# Mutating an antibody against DNA gyrase subunit A

The target is DNA gyrase subunit A from Micrococcaceae, possibly a single domain of it: MTPEEELQNQRETLMILEVIIQAIDRHEEVFQAIENTESHVEALAALKELLGVGDMRARVVLDMQVRRFTVSERRNVEEQISLLKQEIGALD

The starting antibody Fv, with its heavy and light chains each numbered sequentially: VH: EVQLVESGGGLVQPGGSLRLSCAASGFDFDDYQMNWVRQAPGKGLEWVSYIMYGGSITYYADSVKGRFTISRDNAKNSLYLQMNSLRAEDTAVYYCARLDLLIGRYIFGIYFEYWGQGTLVTVSS VL: DIVMTQSPLSLPVTPGEPASISCRSSQSLLDDDDSNGLDWYLQKPGQSPQLLIYLASYRFSGVPDRFSGSGSGTDFTLKISRVEAEDVGVYYCMQLLEDYTFGQGTRLEIK

This is the structural model for those sequences.
């Protein structure tokens, strides 16, 4: 893996971690957006609009295990974000 | 060890009903959404139905909508598929499958990592 | 609805030769962060499907490095650099941008 490929992967992972934080912080809105949907297509469209994200980040939110909506998971994700931002800064 | 074991398959006449079960073990079942995927003899894989971890949100392939009902009993670590108004084209091996979300240091992934061994449903006169 | 089309549908291969399997989608599987929502599965004879490749190009844990995935958008390829007897089975691509859709499958056989 080249340094450029590594940096791109890290930036994509950062985007995923950030949408997870947003989903945790807005858990009630996320559930309300999807509770009456009848397909993955409808659910993903609702989450893309709610969270301002594309298809795969919306899919991540839809497919999150329920335990990821906890305070301890939020803390773990924040720690991962901080570490990843440091690593990205070292590669720039 | 994660295990998924389907049961309830058998021979049924067109228009009949059958209820499939999937017993889960080796993981916290109520954390995960679950799916049914089927495979007609000599044919490819077809996604059938999805149920979210809480059980209240369900989705179906158009081919089964209105005839099949997915449900779960989290206290029993069990997933179910109630199949009504069965047709010959519903003949298939039915798999339960767990969708996993991986978040790694440099990558994420979404995929069906665990599948049961399947249970055969035959709809024939 | 996203349609997934695989080719070839049948692929006889001599052991030790490379193999290449194509998967095409009717719509782009790229999202706005350049991830492709496509997985590859192998179903060996008499077995349940097993994951090979996720997000078009990442090998799942334990998958031999002779397997590689490539492609983006609408055109994807699974390659096996040197086919072994244990690689016999049916290969499926699957999209995950909407309700999950599998390709028709590619049956790999030893000739």
């Amino acid at each position: 893996m080249t340094p450029e490929e590594e940096l791109q992967n890290q930036r994509e992972t950062l985007m995923i971690l950030e949408v997870i934080i947003q989903a945790i912080d807005r858990h009630e809105e996320v559930f309300q957006a999807i509770e009456n949907t009848e397909s993955h297509v409808e659910a993903l469209a609702a989450l893309k609009e709610l969270l301002g994200v594309g298809d795969m980040r919306a899919r991540v939110v839809l497919d999150m295990q329920v335990r990821r909506f906890t305070v301890s998971e939020r803390r773990n994700v924040e720690e991962q974000i901080s570490l990843l931002k440091q690593e990205i800064g070292a590669l720039d | 060890e994660v295990q998924l074991v389907e049961s309830g398959g058998g021979l049924v006449q067109p228009g009949g009903s059958l209820r499939l079960s999937c017993a889960a073990s080796g993981f916290d079942f109520d954390d995960y959404q679950m799916n049914w995927v089927r495979q007609a003899p000599g044919k490819g894989l077809e996604w059938v139905s999805y149920i979210m971890y809480g059980g209240s949100i369900t989705y179906y392939a158009d081919s089964v909508k209105g005839r099949f009902t997915i449900s779960r009993d989290n206290a029993k670590n069990s997933l179910y598929l109630q199949m009504n108004s069965l047709r010959a084209e519903d003949t298939a091996v039915y798999y339960c499958a767990r969708l996993d979300l991986l978040i790694g240091r440099y990558i994420f992934g979404i995929y069906f990592e665990y599948w049961g061994q399947g249970t055969l449903v035959t709809v024939s006169s | 609805d996203i349609v997934m089309t695989q080719s070839p549908l049948s692929l006889p291969v001599t052991p030790g030769e490379p193999a290449s399997i194509s998967c095409r989608s009717s719509q782009s599987l790229l999202d706005d962060d350049d991830s492709n929502g496509l997985d590859w599965y192998l179903q060996k004879p008499g077995q349940s499907p097993q994951l090979l490749i996720y997000l078009a190009s990442y090998r799942f844990s334990g998958v031999p490095d002779r397997f590689s995935g490539s492609g983006s958008g609408t055109d994807f390829t699974l390659k096996i650099s040197r086919v072994e007897a244990e690689d016999v089975g049916v290969y499926y691509c699957m999209q995950l941008l909407e309700d999950y859709t599998f390709g028709q499958g590619t049956r790999l056989e030893i000739k």

Structures and outcomes here are computed, not measured, with each mutation judged by how a prediction model rates the interface.

## Round 1: light L96P

What happens when proline replaces this CDR-L3 leucine? Predicted binding is reduced. The backbone hydrogen bond to target R59 survives, but the leucine's contact with target M56 goes. Farther off, heavy R105 loses its salt bridge to target E87, while heavy Y50 and Y106 gain contacts. Either loss could matter, and the starting design remains the incumbent.

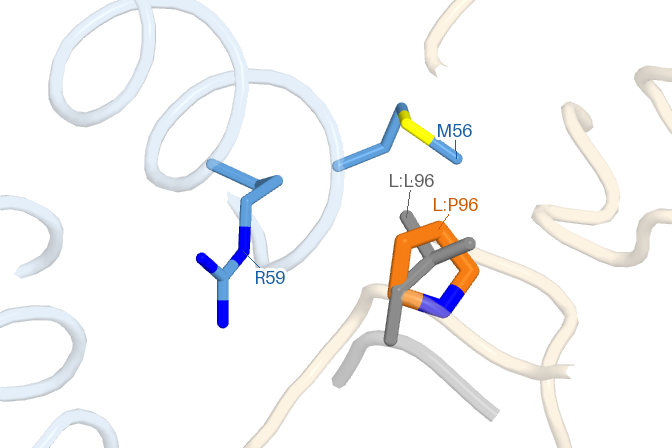
Light L96P beside target M56 and R59, with the old side chain gray, the new one orange and target residues blue. In every panel, a dashed line is a polar contact in that particular model; the description keeps to bonds found in a majority of the models.

## Round 2: light D99G

Can CDR-L3 do without this aspartate? The mutation is predicted to destabilize the complex. Light D99 hydrogen-bonds to target H40 and its backbone, whereas glycine only brushes past. Next door, light E98 lets go of target V41 and R59. The aspartate probably helps hold this part of the loop in place, and it stays.

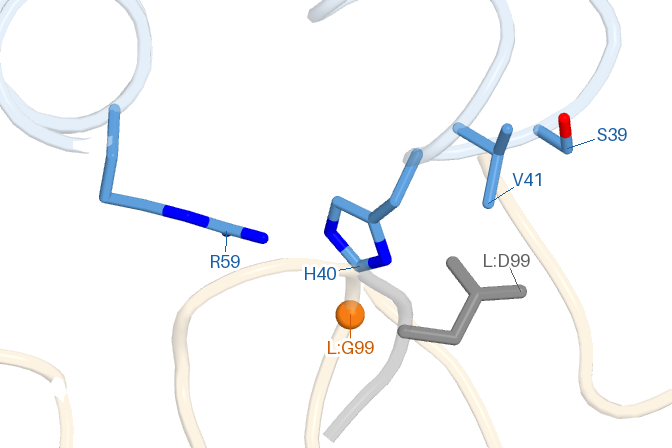
Light D99G with target S39, H40, V41 and R59.

## Round 3: heavy M52N

How does asparagine fare in place of a CDR-H2 methionine? Predicted binding falls sharply, and the model cannot place the antibody reliably. In the incumbent, heavy M52 rests against target I34. A shorter, polar side chain is likely a poor partner for that hydrophobic surface.

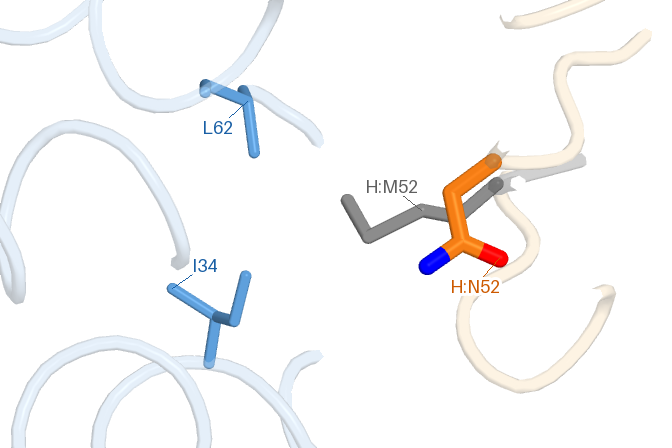
Heavy M52N, overlaid on the earlier pose, near target I34 and L62.

## Round 4: heavy I107N

What about asparagine for an isoleucine in CDR-H3? Predicted binding improves, making this the new incumbent. Both residues hydrogen-bond to target T13 through their own backbone, so that link does not need isoleucine. Heavy I110 also gains contact with target D63. The loop may settle a little differently, but the contacts do not fully explain the gain.

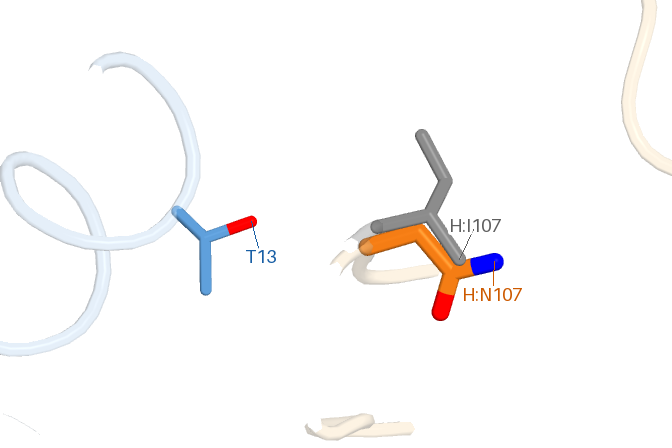
Heavy I107N next to target T13.

## Round 5: heavy D31E, heavy R105P and light D31E

What comes of lengthening two aspartates and putting proline in CDR-H3? Together they reduce predicted binding. Heavy E31 reaches target R67 to form a salt bridge, but heavy P105 cannot keep the arginine's bridge to target E87. Light E31 brings its negative charge close to target D55, and light D33 loses its bridge to target R57. The electrostatic losses plausibly outweigh the gain, though no single mutation can be blamed.

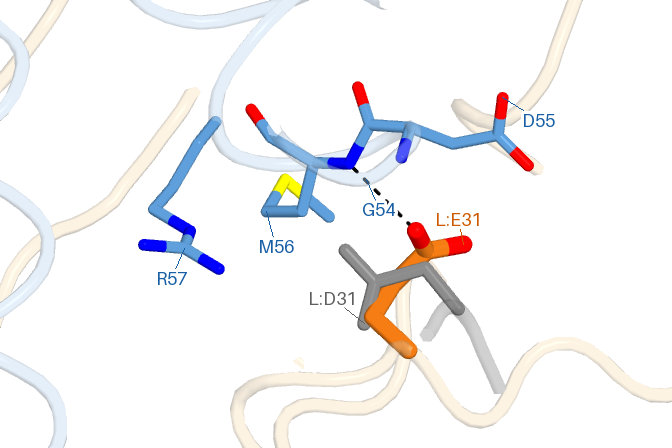
Light D31E among target G54, D55, M56 and R57.

## Round 6: heavy L101N, light D31R and light Y100I

How do changes to three loops at once play out? They are predicted to destabilize the complex severely, leaving no dependable structure to inspect. In the incumbent, heavy L101 lies against target V60 and M64, light D31 hydrogen-bonds to the backbone of target M56, and light Y100 hydrogen-bonds to target R59. Making the first polar, reversing the second's charge and removing the third's hydroxyl could each be costly.

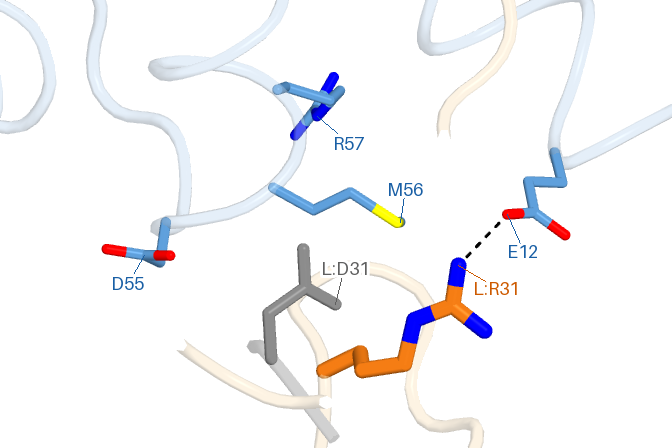
Light D31R with target E12, D55, M56 and R57.

## Round 7: heavy D31Y, heavy I110S and light D31R

Does the same charge reversal fare differently alongside a tyrosine and a serine? Predicted binding is again greatly reduced, with the antibody's position uncertain. Heavy D31 ordinarily sits against target V66 and R67, where tyrosine would add bulk and remove a complementary charge. Serine would offer much less surface than heavy I110 presents to target R59, V60 and D63. Light D31R is common to this round and the previous one, which makes it suspect without isolating it.

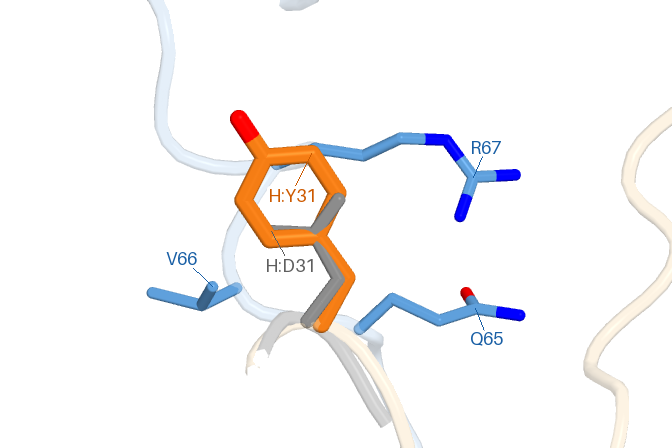
Heavy D31Y, superimposed on the earlier pose, by target Q65, V66 and R67.

## Round 8: light Y58R

What does a positive charge in CDR-L2 do? Predicted binding is essentially unchanged. The tyrosine only grazes target N9, while arginine hydrogen-bonds to it and forms a salt bridge with target E12. At the edge of an interface, such bonds may merely repay the cost of shedding water and fixing a flexible side chain. The incumbent keeps its tyrosine.

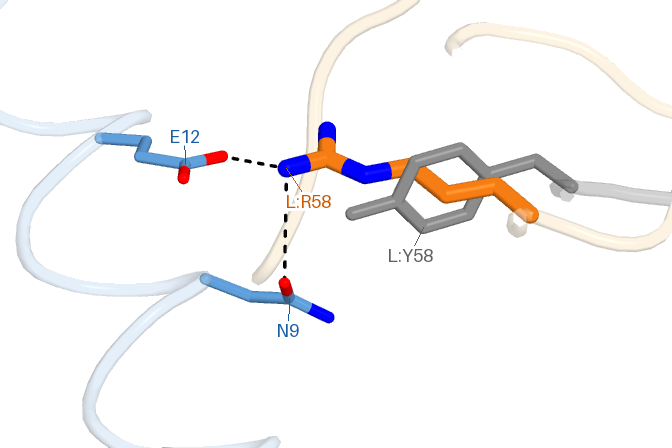
Light Y58R alongside target N9 and E12.

## Round 9: heavy Y32F, heavy Y53D and light L97R

What if two tyrosines are replaced and CDR-L3 receives an arginine? The combination is predicted to destabilize the complex. Without a hydroxyl, heavy F32 loses the hydrogen bond to target R67, and heavy D53 gives up the aromatic ring's contact with target F31 and V66. Heavy D31 also loses its backbone pairing with target V66. New salt bridges, from light R97 to target D55 and heavy D31 to target R68, apparently do not compensate.

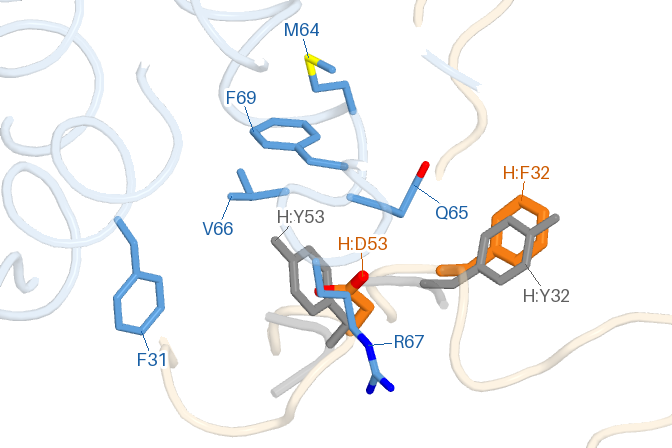
Heavy Y53D and Y32F near target F31, Q65, V66 and R67.

## Round 10: light L55F and light L96R

Can two light-chain leucines give way to larger residues? Predicted binding drops steeply, and no convincing complex emerges. Light L55 lies just at the edge of target M56, while light L96 presses against it. Phenylalanine might crowd this spot, and arginine would put a positive charge near target R59. The pair does not reveal which matters more.

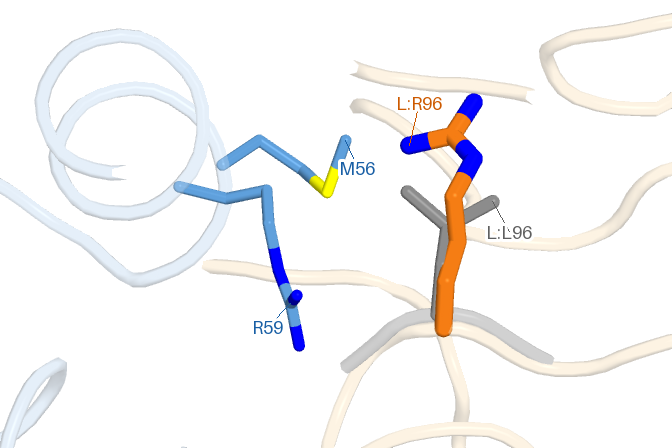
Light L96R, placed on the earlier pose, with target M56 and R59.

## Round 11: heavy G104N and light L96P

How does the proline from round 1 behave with a new CDR-H3 asparagine? The pair is predicted to stabilize the complex and joins heavy I107N in the incumbent. Light P96 trades contact with target M56 for contact with R59, keeping its backbone hydrogen bond. Heavy N104 only skims target T13, L17 and Q80. Elsewhere, heavy Y50 gains hydrogen bonds to target D63 and the L62 backbone, while heavy Y106 and N107 lose theirs to target T13.

Since the proline alone reduced predicted binding in the starting design, its effect may depend on the two asparagines, or heavy G104N may supply the gain.

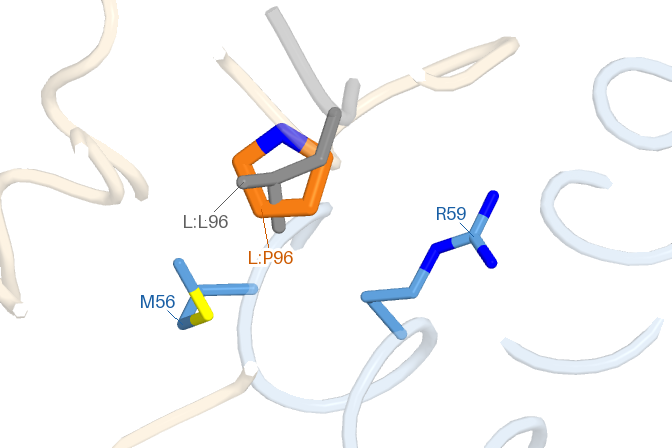
Light L96P shown against target M56 and R59.

## Round 12: heavy N104Q, light D34A and light G37I

What follows from altering three residues that make little contact? Predicted binding is much reduced, and the model finds no trustworthy arrangement. Heavy N104 is near target T13, light D34 near target E12 and R57, and light G37 near target M56. These faint contacts do not explain the drop. Loop shape might, particularly where a branched isoleucine replaces glycine.

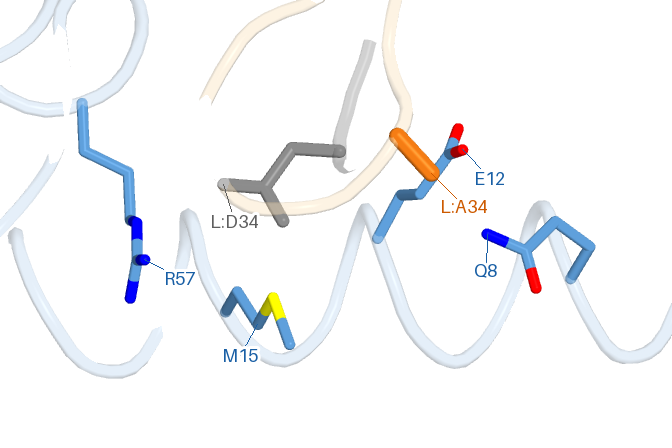
Light D34A, mapped onto the earlier pose, near target Q8, E12, M15 and R57.

## Round 13: heavy L99Q and light L97I

What if one leucine turns polar and another becomes its isomer? Strong destabilization is predicted, with no clear binding geometry. Heavy L99 contacts target D63, and light L97 now lies along target D55 and M56. Glutamine might seem a natural partner for aspartate, but the leucine could be supporting the base of CDR-H3. Isoleucine branches closer to the backbone and may fit differently. Neither effect is isolated.

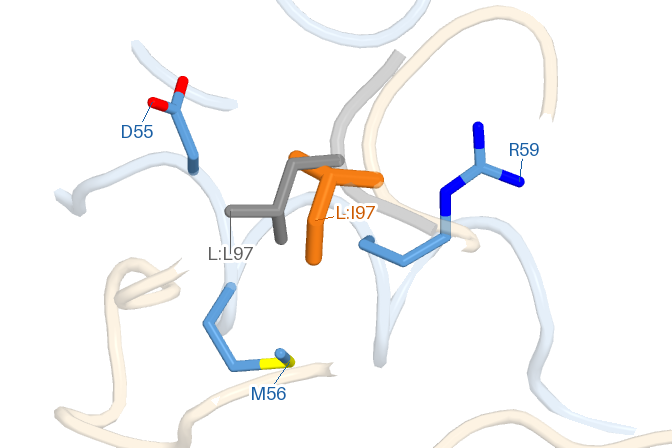
Light L97I, overlaid on the earlier pose, beside target D55, M56 and R59.

## Round 14: heavy Y106K and light D31E

How does a CDR-H3 lysine combine with the longer CDR-L1 acid? Predicted binding suffers badly, and the pose becomes unreliable. Heavy Y106 hydrogen-bonds to target N9 through its backbone, which lysine could also do, so that contact offers little explanation. Light D31 is already close to the like-charged target D55, and glutamate could worsen the repulsion, as round 5 suggested.

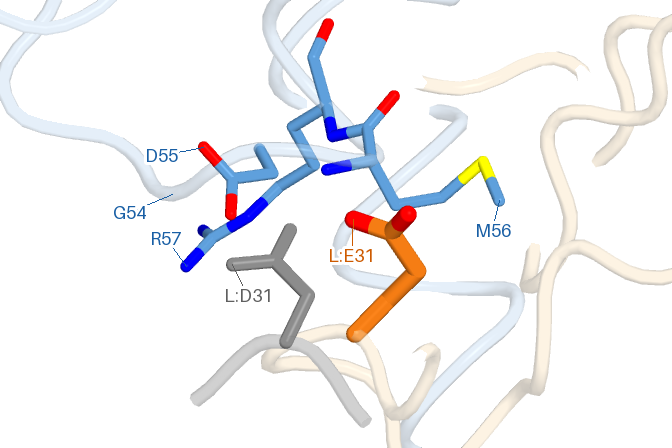
Light D31E, set on the earlier pose, with target G54, D55, M56 and R57.

## Round 15: heavy Y59G

What happens when this CDR-H2 side chain is removed? The result is a large loss of predicted binding, without a credible docked structure. Heavy Y59 hydrogen-bonds to target T37 and spreads across target T37 through H40, reaching A43 as well. Glycine supplies neither ring nor hydroxyl and may loosen the backbone. As a lone mutation, it gives direct evidence that the predictions depend on this tyrosine.

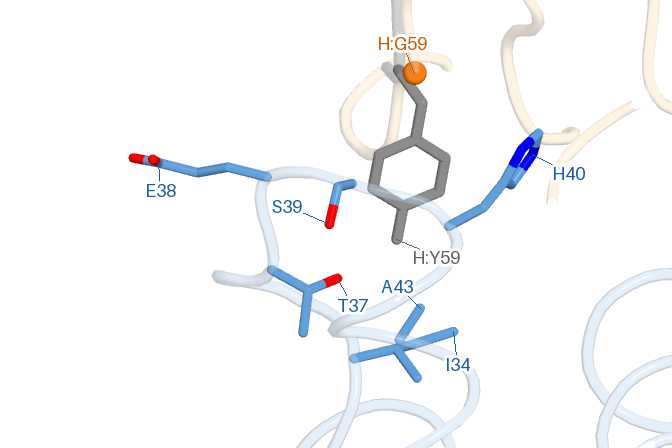
Heavy Y59G, superimposed on the earlier pose, near target I34, T37, E38, S39, H40 and A43.

## Round 16: heavy I57W and heavy R105P

What does tryptophan in CDR-H2 do when paired with proline in CDR-H3? The two are predicted to destabilize the complex greatly, leaving its geometry in doubt. Heavy I57 fits against target F31, I34 and E35, where tryptophan may be too bulky. Heavy R105 now runs along target Q80, L83 and L84 and forms a salt bridge with E87. Proline lacks both that reach and that charge, although its effect is never tested alone.

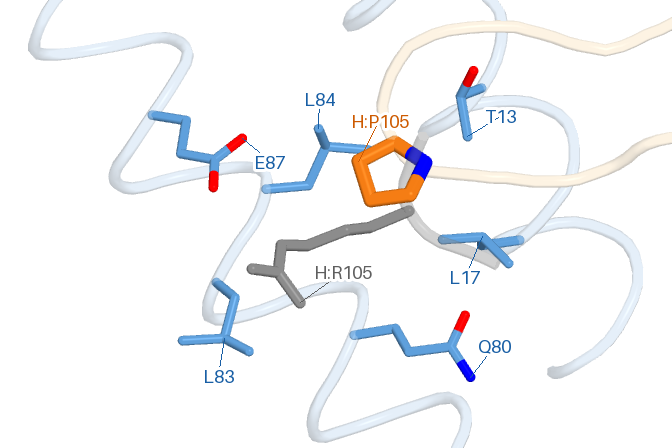
Heavy R105P with target T13, L17, Q80, L83, L84 and E87.

## Round 17: heavy Q33N, heavy F108W and light S35I

What about shortening an amide while adding hydrophobic bulk at two other sites? Predicted binding is improved, and all three mutations enter the incumbent. Heavy N33 keeps a hydrogen bond to the target L62 backbone and exchanges the one to M64 for one to D63. Heavy W108 retains target I16 and leaves M56, extending to E12, T13 and V60. Light I35 nestles against target M15 and M56, where serine made little contact.

Heavy D31 also gains a salt bridge to target R67, and the unfavorable pairing of light D31 with target D55 disappears. Better coverage of the hydrophobic surface is a plausible explanation, but the credit belongs to the set.

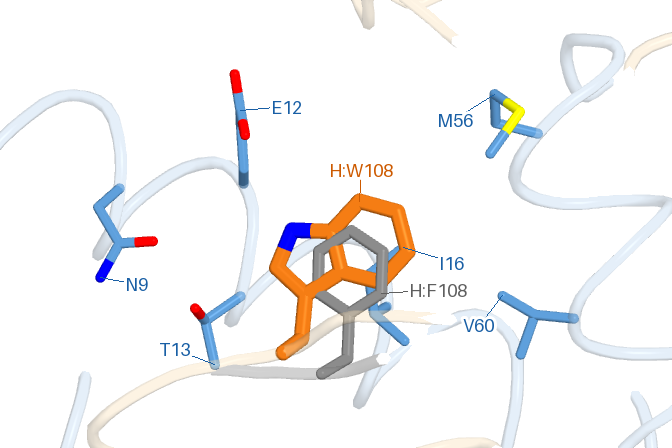
Heavy F108W among target N9, E12, T13, I16, M56 and V60.

## The resulting design

The best design carries heavy Q33N, G104N, I107N and F108W, plus light S35I and L96P. Its predicted binding is far better than that of the start, and its interface is modelled with confidence.

Its sequence is: VH: EVQLVESGGGLVQPGGSLRLSCAASGFDFDDYNMNWVRQAPGKGLEWVSYIMYGGSITYYADSVKGRFTISRDNAKNSLYLQMNSLRAEDTAVYYCARLDLLINRYNWGIYFEYWGQGTLVTVSS VL: DIVMTQSPLSLPVTPGEPASISCRSSQSLLDDDDINGLDWYLQKPGQSPQLLIYLASYRFSGVPDRFSGSGSGTDFTLKISRVEAEDVGVYYCMQPLEDYTFGQGTRLEIK

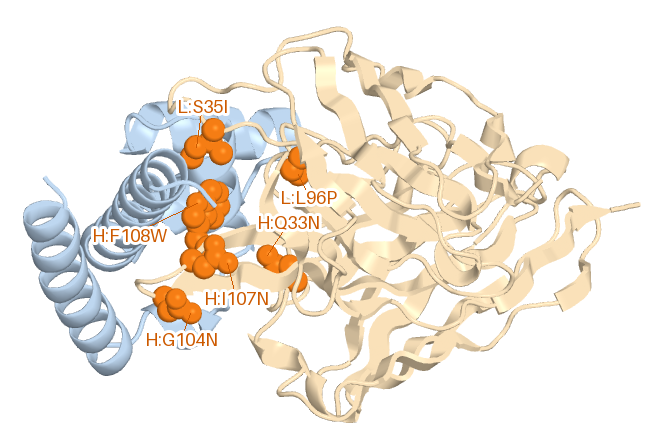
The whole complex, with the target pale blue, the binder pale orange and side chains that differ from the start as orange spheres.

## What this target wants from a binder

The predictions favor hydrophobic cover for the helical surface around target M15, I16, I20, M56, V60 and M64, supplied by heavy L101, I103, W108 and I110 and light I35. Around target F31, I34 and V66, they favor nonpolar or aromatic side chains, as at heavy M52, Y53 and I57.

Single mutations make the clearest case for keeping heavy M52 against target I34, heavy Y59 across the target's T37 to H40 stretch, and light D99 as a hydrogen-bonding partner for target H40. The favored design also surrounds target D63 with hydrogen bonds from heavy N33, heavy Y50 and light Y100. Its salt bridges join heavy R105 to target E87, heavy D31 to target R67, and light D33 to target R57.

The predictions argue against shrinking the CDR-H2 anchors or removing light D99. More tentatively, since these were tried only in combinations, they disfavor glutamate or arginine at light 31, proline at heavy 105 and arginine at light 96. An extra salt bridge alone need not improve predicted binding, and proline at light 96 is favored only together with the CDR-H3 asparagines.